Engineer: The target is bacterial RNA polymerase subunit sigma-24: MDAAQLKDQIPALRRYARALTGSAWAADDLVQDTLERACTKWTLWTAGSNLRAWLFTIMHNIHVSDVRRVIRHQAATDPEGLEGEALGLAAPASHADSRMDLQRCLLLLPEDQRTVLLLVALEDMSYAEVAKITGSPLGTVMSRLSRARTRLQNLMDGTPASSKRGADVVPLQRVR

The starting design is a 79-residue minibinder: GLIQQIADLLEKFERDVAKLDPDDDDTRLLAKFNRSSQRAFAEMKAAGAPAAEFQALKRLVFVLLAYLLKVSEEQKRRQ

A model of the two together, with the target as the first chain:
Amino acid sequence: MDAAQLKDQIPALRRYARALTGSAWAADDLVQDTLERACTKWTLWTAGSNLRAWLFTIMHNIHVSDVRRVIRHQAATDPEGLEGEALGLAAPASHADSRMDLQRCLLLLPEDQRTVLLLVALEDMSYAEVAKITGSPLGTVMSRLSRARTRLQNLMDGTPASSKRGADVVPLQRVR
Amino acid sequence: GLIQQIADLLEKFERDVAKLDPDDDDTRLLAKFNRSSQRAFAEMKAAGAPAAEFQALKRLVFVLLAYLLKVSEEQKRRQ
Repeated sequence: MDAAQLKDQIPALRRYARALTGSAWAADDLVQDTLERACTKWTLWTAGSNLRAWLFTIMHNIHVSDVRRVIRHQAATDPEGLEGEALGLAAPASHADSRMDLQRCLLLLPEDQRTVLLLVALEDMSYAEVAKITGSPLGTVMSRLSRARTRLQNLMDGTPASSKRGADVVPLQRVR
Repeated sequence: GLIQQIADLLEKFERDVAKLDPDDDDTRLLAKFNRSSQRAFAEMKAAGAPAAEFQALKRLVFVLLAYLLKVSEEQKRRQ
């Protein structure tokens, strides 16, 4: 692996990190941490293997660790606030349209669902690659993706998923 | 040596970032990398960090210089 190969991955890492975090600032921190870790672990990468998947694995591990650290800190300082702040990213009082923009809807997905959806839909990764990146069984990736698509569709359509009396969400799922 | 090589590369990186369009998102990212790398280098020197850490930093600076060149060429093409 040389500098030219790694530099070509920066735009993809940045695009994924921006969609994942919803903040250009947080995304740039995540890209920086990923590159620093990759340069520290340089000798662990197997030449000829999938460099993109390796870097996304590093980024995924950093991001999951950051999310768990933030959740633990918030739980220690305001446990009741965490129950009311599903992702801490709910739009304040913007209800002129019952539908949210795509970025806000993505941030309302559970972390494991958001990750899988973005790796498949944005980065065009195979389910096997996503399983390797996330350290999850293939069946878990498929079920998370199915739930992510359903939840995202409901959020984009402005249909509340919870508290519906006697109504189920009609799934519109595509087999991949 | 290795420390002087890194110092020279960081000086070049800082000068070259300063030539980029300051309002471009990629310039802002590269400026962030410059500040972080300068701080890490100073901290590693003060702590007497092992050579493996300096080698990792040198690799990072090479990657950043390569990315800077790509950004610079893209900014020139827009003009």

Where do they meet?

Analyst: Binder helices 2 and 3 lie across a helical site, where the target's nonpolar L6, I10, V31, L35, C39 and W42 are bordered by charged K7, R14, R18, D28 and D29. All structures and outcomes here are predictions, not measurements, and real binding may differ.

Engineer: Take F to A at position 33 and L to H at position 60. Binder F33 rests against target Q32 and L35, and L60 against L35 and C39.

Analyst: Predicted affinity decreases sharply, and the mutant has no reliable placement. Shrinking one side chain and making the other polar probably leaves target L35 poorly covered.

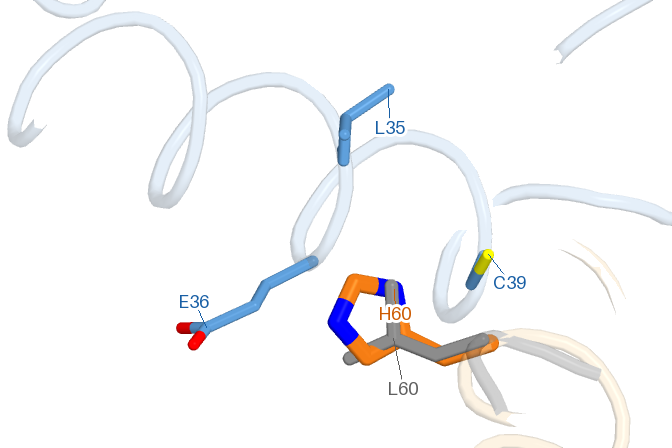
L to H at position 60, overlaid on the earlier pose, with the old side chain gray, the new orange, and target L35, E36 and C39 blue. Throughout, dashed lines are the polar contacts of just the one model drawn; the discussion ignores those that don't recur across predictions.

Engineer: What about L to W at position 29 and F to Q at position 62? L29, on helix 2, touches target R14 and D28, while F62, on helix 3, grazes A3.

Analyst: The pair is predicted to strengthen binding greatly and becomes the best design so far. W29 keeps the leucine's contacts and adds target I10, V31 and L35, while Q62 stays peripheral. Binder D25 loses a backbone hydrogen bond to R14, and K70 leaves K7. The large ring reaching nonpolar surface is the likely benefit, though the swaps are not separated.

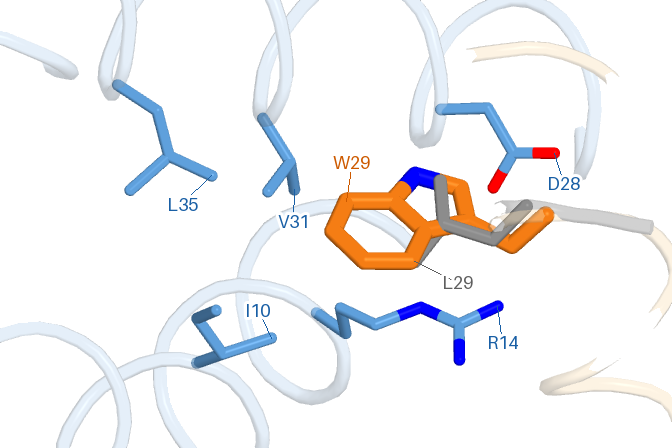
L to W at position 29, with target I10, R14, D28, V31 and L35.

Engineer: From there, consider W to F at position 29 and R to K at position 59. W29 spans that patch, and R59 lies against target C39 and W42, hydrogen bonding to the C39 backbone.

Analyst: This is predicted to be neutral, so W29 and R59 stay. F29 misses L35 and K59 lacks the hydrogen bond, but binder K32 gains one to the target's W25 backbone. A smaller aromatic ring apparently covers enough of the patch.

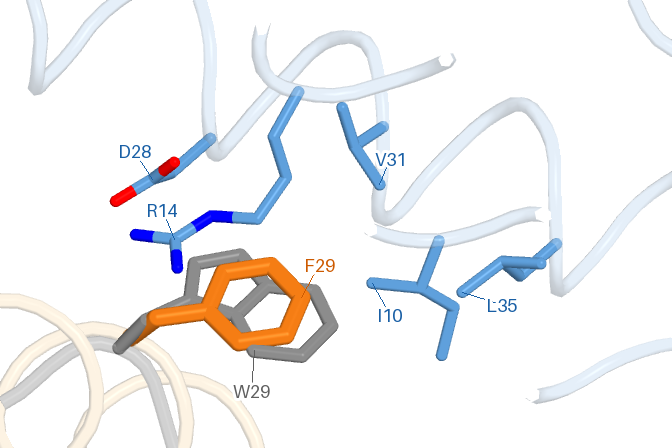
W to F at position 29, with target I10, R14, D28, V31 and L35.

Engineer: And W to V at position 29, on the same patch, with K to R at position 32? K32 forms a salt bridge with target D29.

Analyst: That is expected to reduce affinity severely, with no dependable pose. Arginine keeps the charge, so valine's short reach is the likelier cause, although either could contribute.

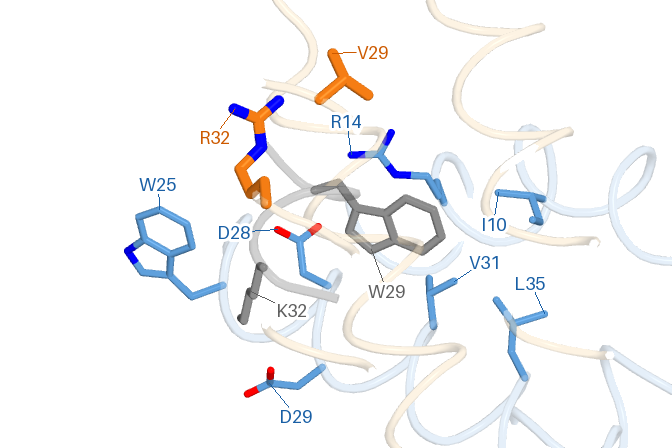
W to V at position 29 and K to R at position 32, overlaid on the earlier pose, with target I10, R14, D28, D29 and V31.

Engineer: Suppose we take K to Q at position 32 and Y to M at position 67. K32 pairs with target D29, and Y67 lies over I10 and P11.

Analyst: The mutant is predicted to be strongly deleterious, and its position is uncertain. It removes both a complementary charge and a broad ring, and either loss might be responsible.

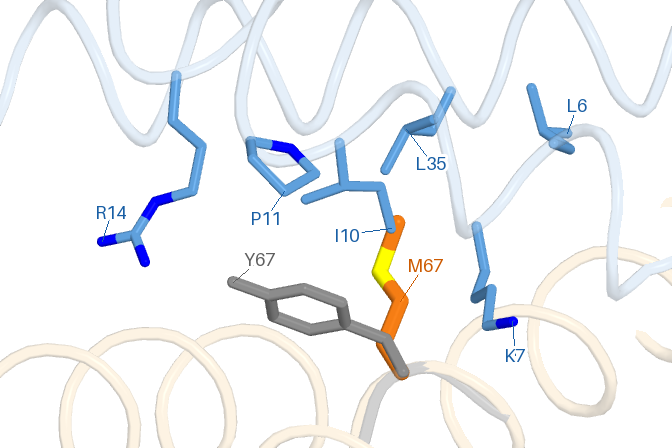
Y to M at position 67, overlaid on the earlier pose, with target K7, I10, P11 and R14.

Engineer: How about D to E at position 25 with R to K at position 59? D25 bridges to target R14 and R18, and R59 meets C39 and W42.

Analyst: Predicted affinity decreases. E25 keeps only R18, and K59 loses the backbone hydrogen bond. Binder W29 leaves L35 and hydrogen bonds to D28, while Y67 bonds to R14. The cause is unclear, since the earlier K59 mutant tolerates losing both the C39 bond and that L35 contact.

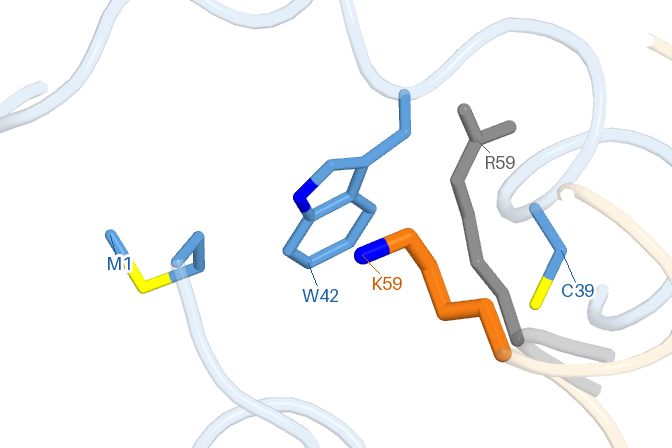
R to K at position 59, with target M1, C39 and W42.

Engineer: What of A to L at position 66 and K to A at position 70? A66 touches target K7, and K70 only brushes P11.

Analyst: Predicted affinity is essentially unchanged, and neither swap is kept. L66 adds target A3 and A4, A70 makes no lasting contact, and binder F33 slips off L35. Gains at the edge may be small or offset by that loss.

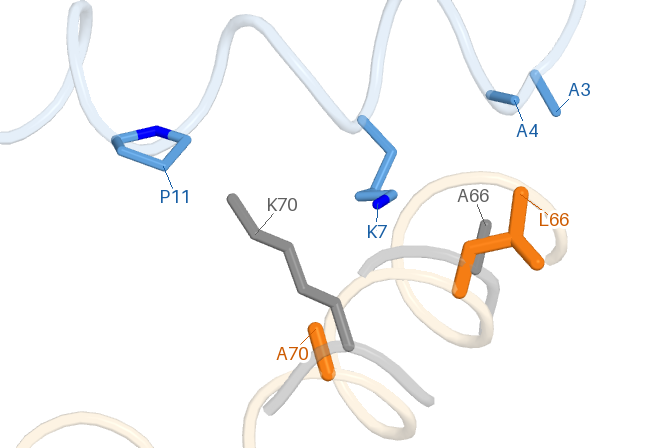
A to L at position 66 and K to A at position 70, with target A3, A4, K7 and P11.

Engineer: Take F to Q at position 33 with R to K at position 59. F33 covers target Q32 and L35, and R59 sits on C39 and W42.

Analyst: These are predicted to be neutral, leaving the best design so far in place. Q33 just skims Q32, and K59 retains only C39. With W29 present, neither original side chain seems essential.

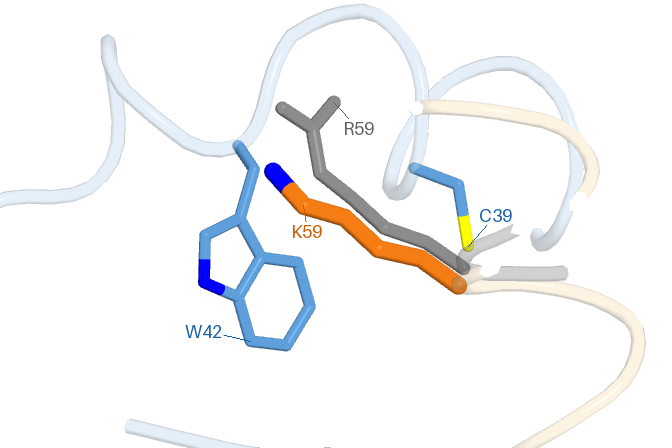
R to K at position 59, with target C39 and W42.

Engineer: And D to E at position 26 with V to I at position 63? D26 pairs with target R14, while V63 nestles among A3, L6, K7 and W42.

Analyst: Affinity is expected to hold steady, so neither carries forward. Both new residues keep the old contacts, and binder A56 settles against C39. Preserving the charge at one position and the branching at the other probably makes the extra carbons tolerable.

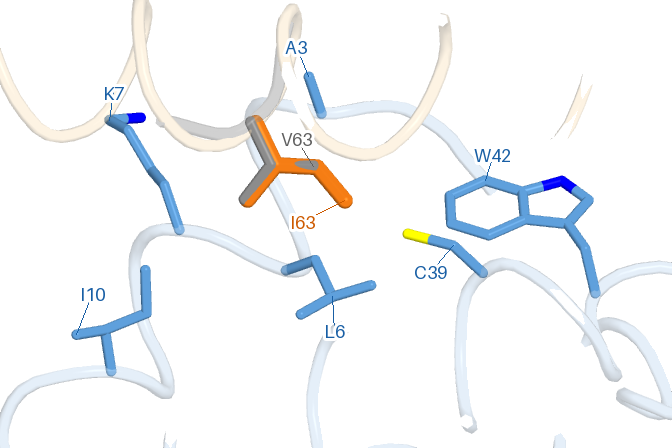
V to I at position 63, with target A3, L6, K7 and W42.

Engineer: Consider K to S at position 32, the partner of target D29, and V to L at position 63, in that same pocket.

Analyst: Together they are predicted to weaken binding. S32 has no stable partner, and L63 trades target A3 and W42 for I10 and L35. The missing salt bridge, leucine's different shape, or both could explain it.

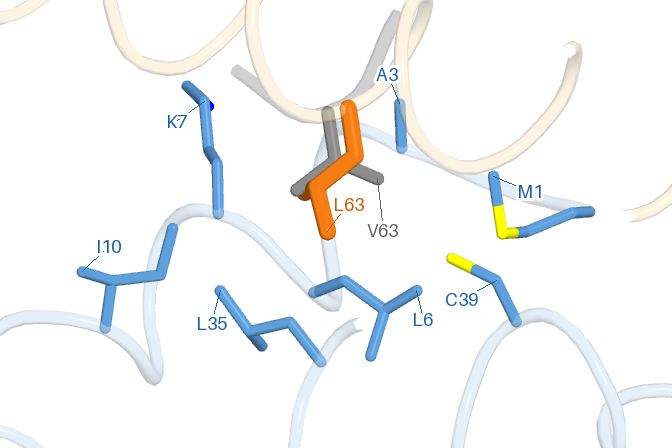
V to L at position 63, with target A3, L6, K7, I10 and L35.

Engineer: What happens with D to P at position 25 and K to H at position 70? D25 pairs with target R14 and R18, and K70 grazes P11.

Analyst: The predicted effect is neutral, and the mutant is set aside. Neither new residue holds a contact, though binder Y67 gains a hydrogen bond to R14. The D25 salt bridges appear dispensable, so losing one is a poor explanation for the E25 mutant.

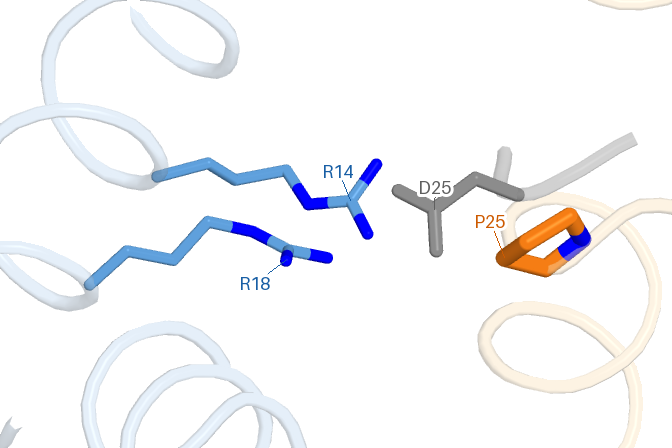
D to P at position 25, with target R14 and R18.

Engineer: How about S to V at position 36 and L to M at position 60? S36 hydrogen bonds to target Q32, and L60 touches L35 and C39.

Analyst: Predicted affinity decreases steeply, with no trustworthy arrangement of the complex. Valine lacks serine's hydroxyl, and flexible methionine may fit less snugly, but their effects cannot be separated.

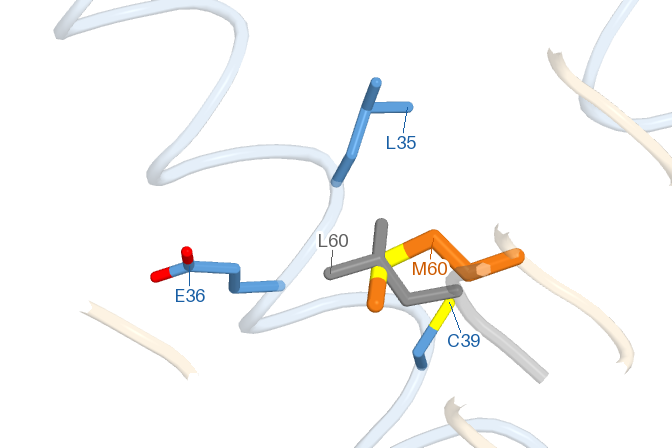
L to M at position 60, overlaid on the earlier pose, with target L35, E36 and C39.

Engineer: And D to Y at position 26 with F to N at position 33? D26 bridges to target R14, and F33 meets Q32 and L35.

Analyst: This pair is predicted to be highly deleterious, leaving the pose unresolved. Since glutamine is tolerated at 33, replacing the acid with a bulky ring is a plausible cause, though the shorter asparagine may also matter.

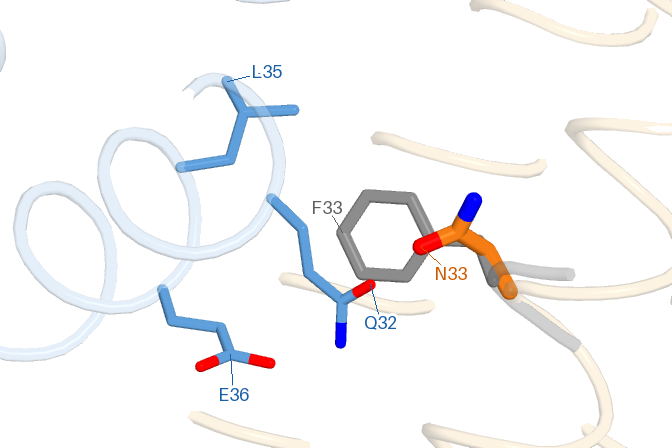
F to N at position 33, overlaid on the earlier pose, with target Q32, L35 and E36.

Engineer: What about A to S at position 56 and K to D at position 70? A56 lightly touches target C39 and T40, as K70 does P11.

Analyst: The mutant is expected to enhance affinity and becomes the best design so far. S56 hydrogen bonds to the C39 backbone, and D70 forms a salt bridge with target K7, despite the like charge of nearby D8. Either new polar link could supply the gain.

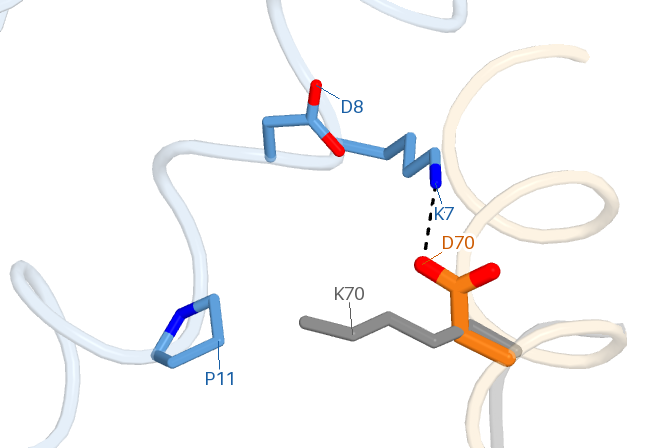
K to D at position 70, with target K7, D8 and P11.

Engineer: On that design, take D to Q at position 26 and W to Q at position 29. Both old residues meet target R14, and W29 also covers I10, D28, V31 and L35.

Analyst: These are predicted to weaken binding drastically, and no clear pose emerges. Glutamine presumably replaces neither the acid's charge nor the ring's nonpolar surface.

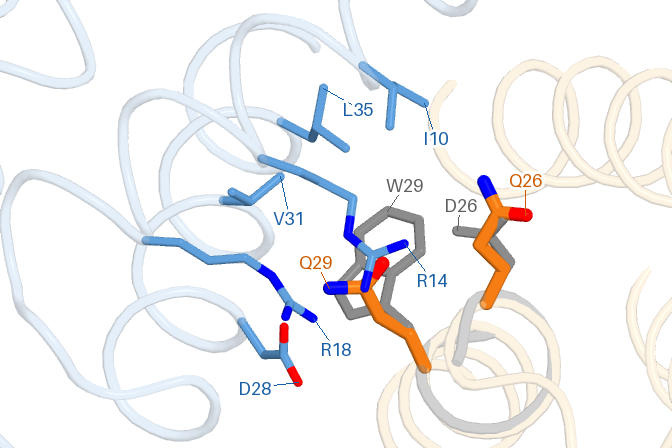
D to Q at position 26 and W to Q at position 29, overlaid on the earlier pose, with target I10, R14, R18, D28, V31 and L35.

Engineer: Which design ranks highest overall?

Analyst: The one carrying W29, S56, Q62 and D70, with predicted affinity far above the start: GLIQQIADLLEKFERDVAKLDPDDDDTRWLAKFNRSSQRAFAEMKAAGAPAAEFQSLKRLVQVLLAYLLDVSEEQKRRQ

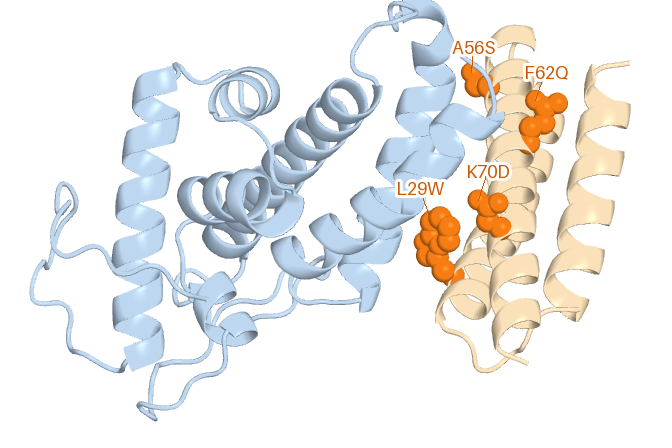
The whole final complex, with the target pale blue, the binder pale orange and side chains that differ from the start as orange spheres.

Engineer: So what does this target want from a binder?

Analyst: The predictions favor an aromatic residue at binder position 29, over target I10 and V31, supported by leucine at 60, valine or isoleucine at 63, and tyrosine at 67. Around that core they favor polar partners for the target: an acid at 26 for R14, lysine at 32 for D29, serines at 36 and 56 for Q32 and the C39 backbone, and aspartate at 70 for K7. Positions 25, 33, 59 and 66 tolerate some changes.

They disfavor small or polar residues at 29, losing the charge at 26 or 32, and disturbing S36, L60 or Y67. Because the swaps come in pairs, each single-position preference remains an inference.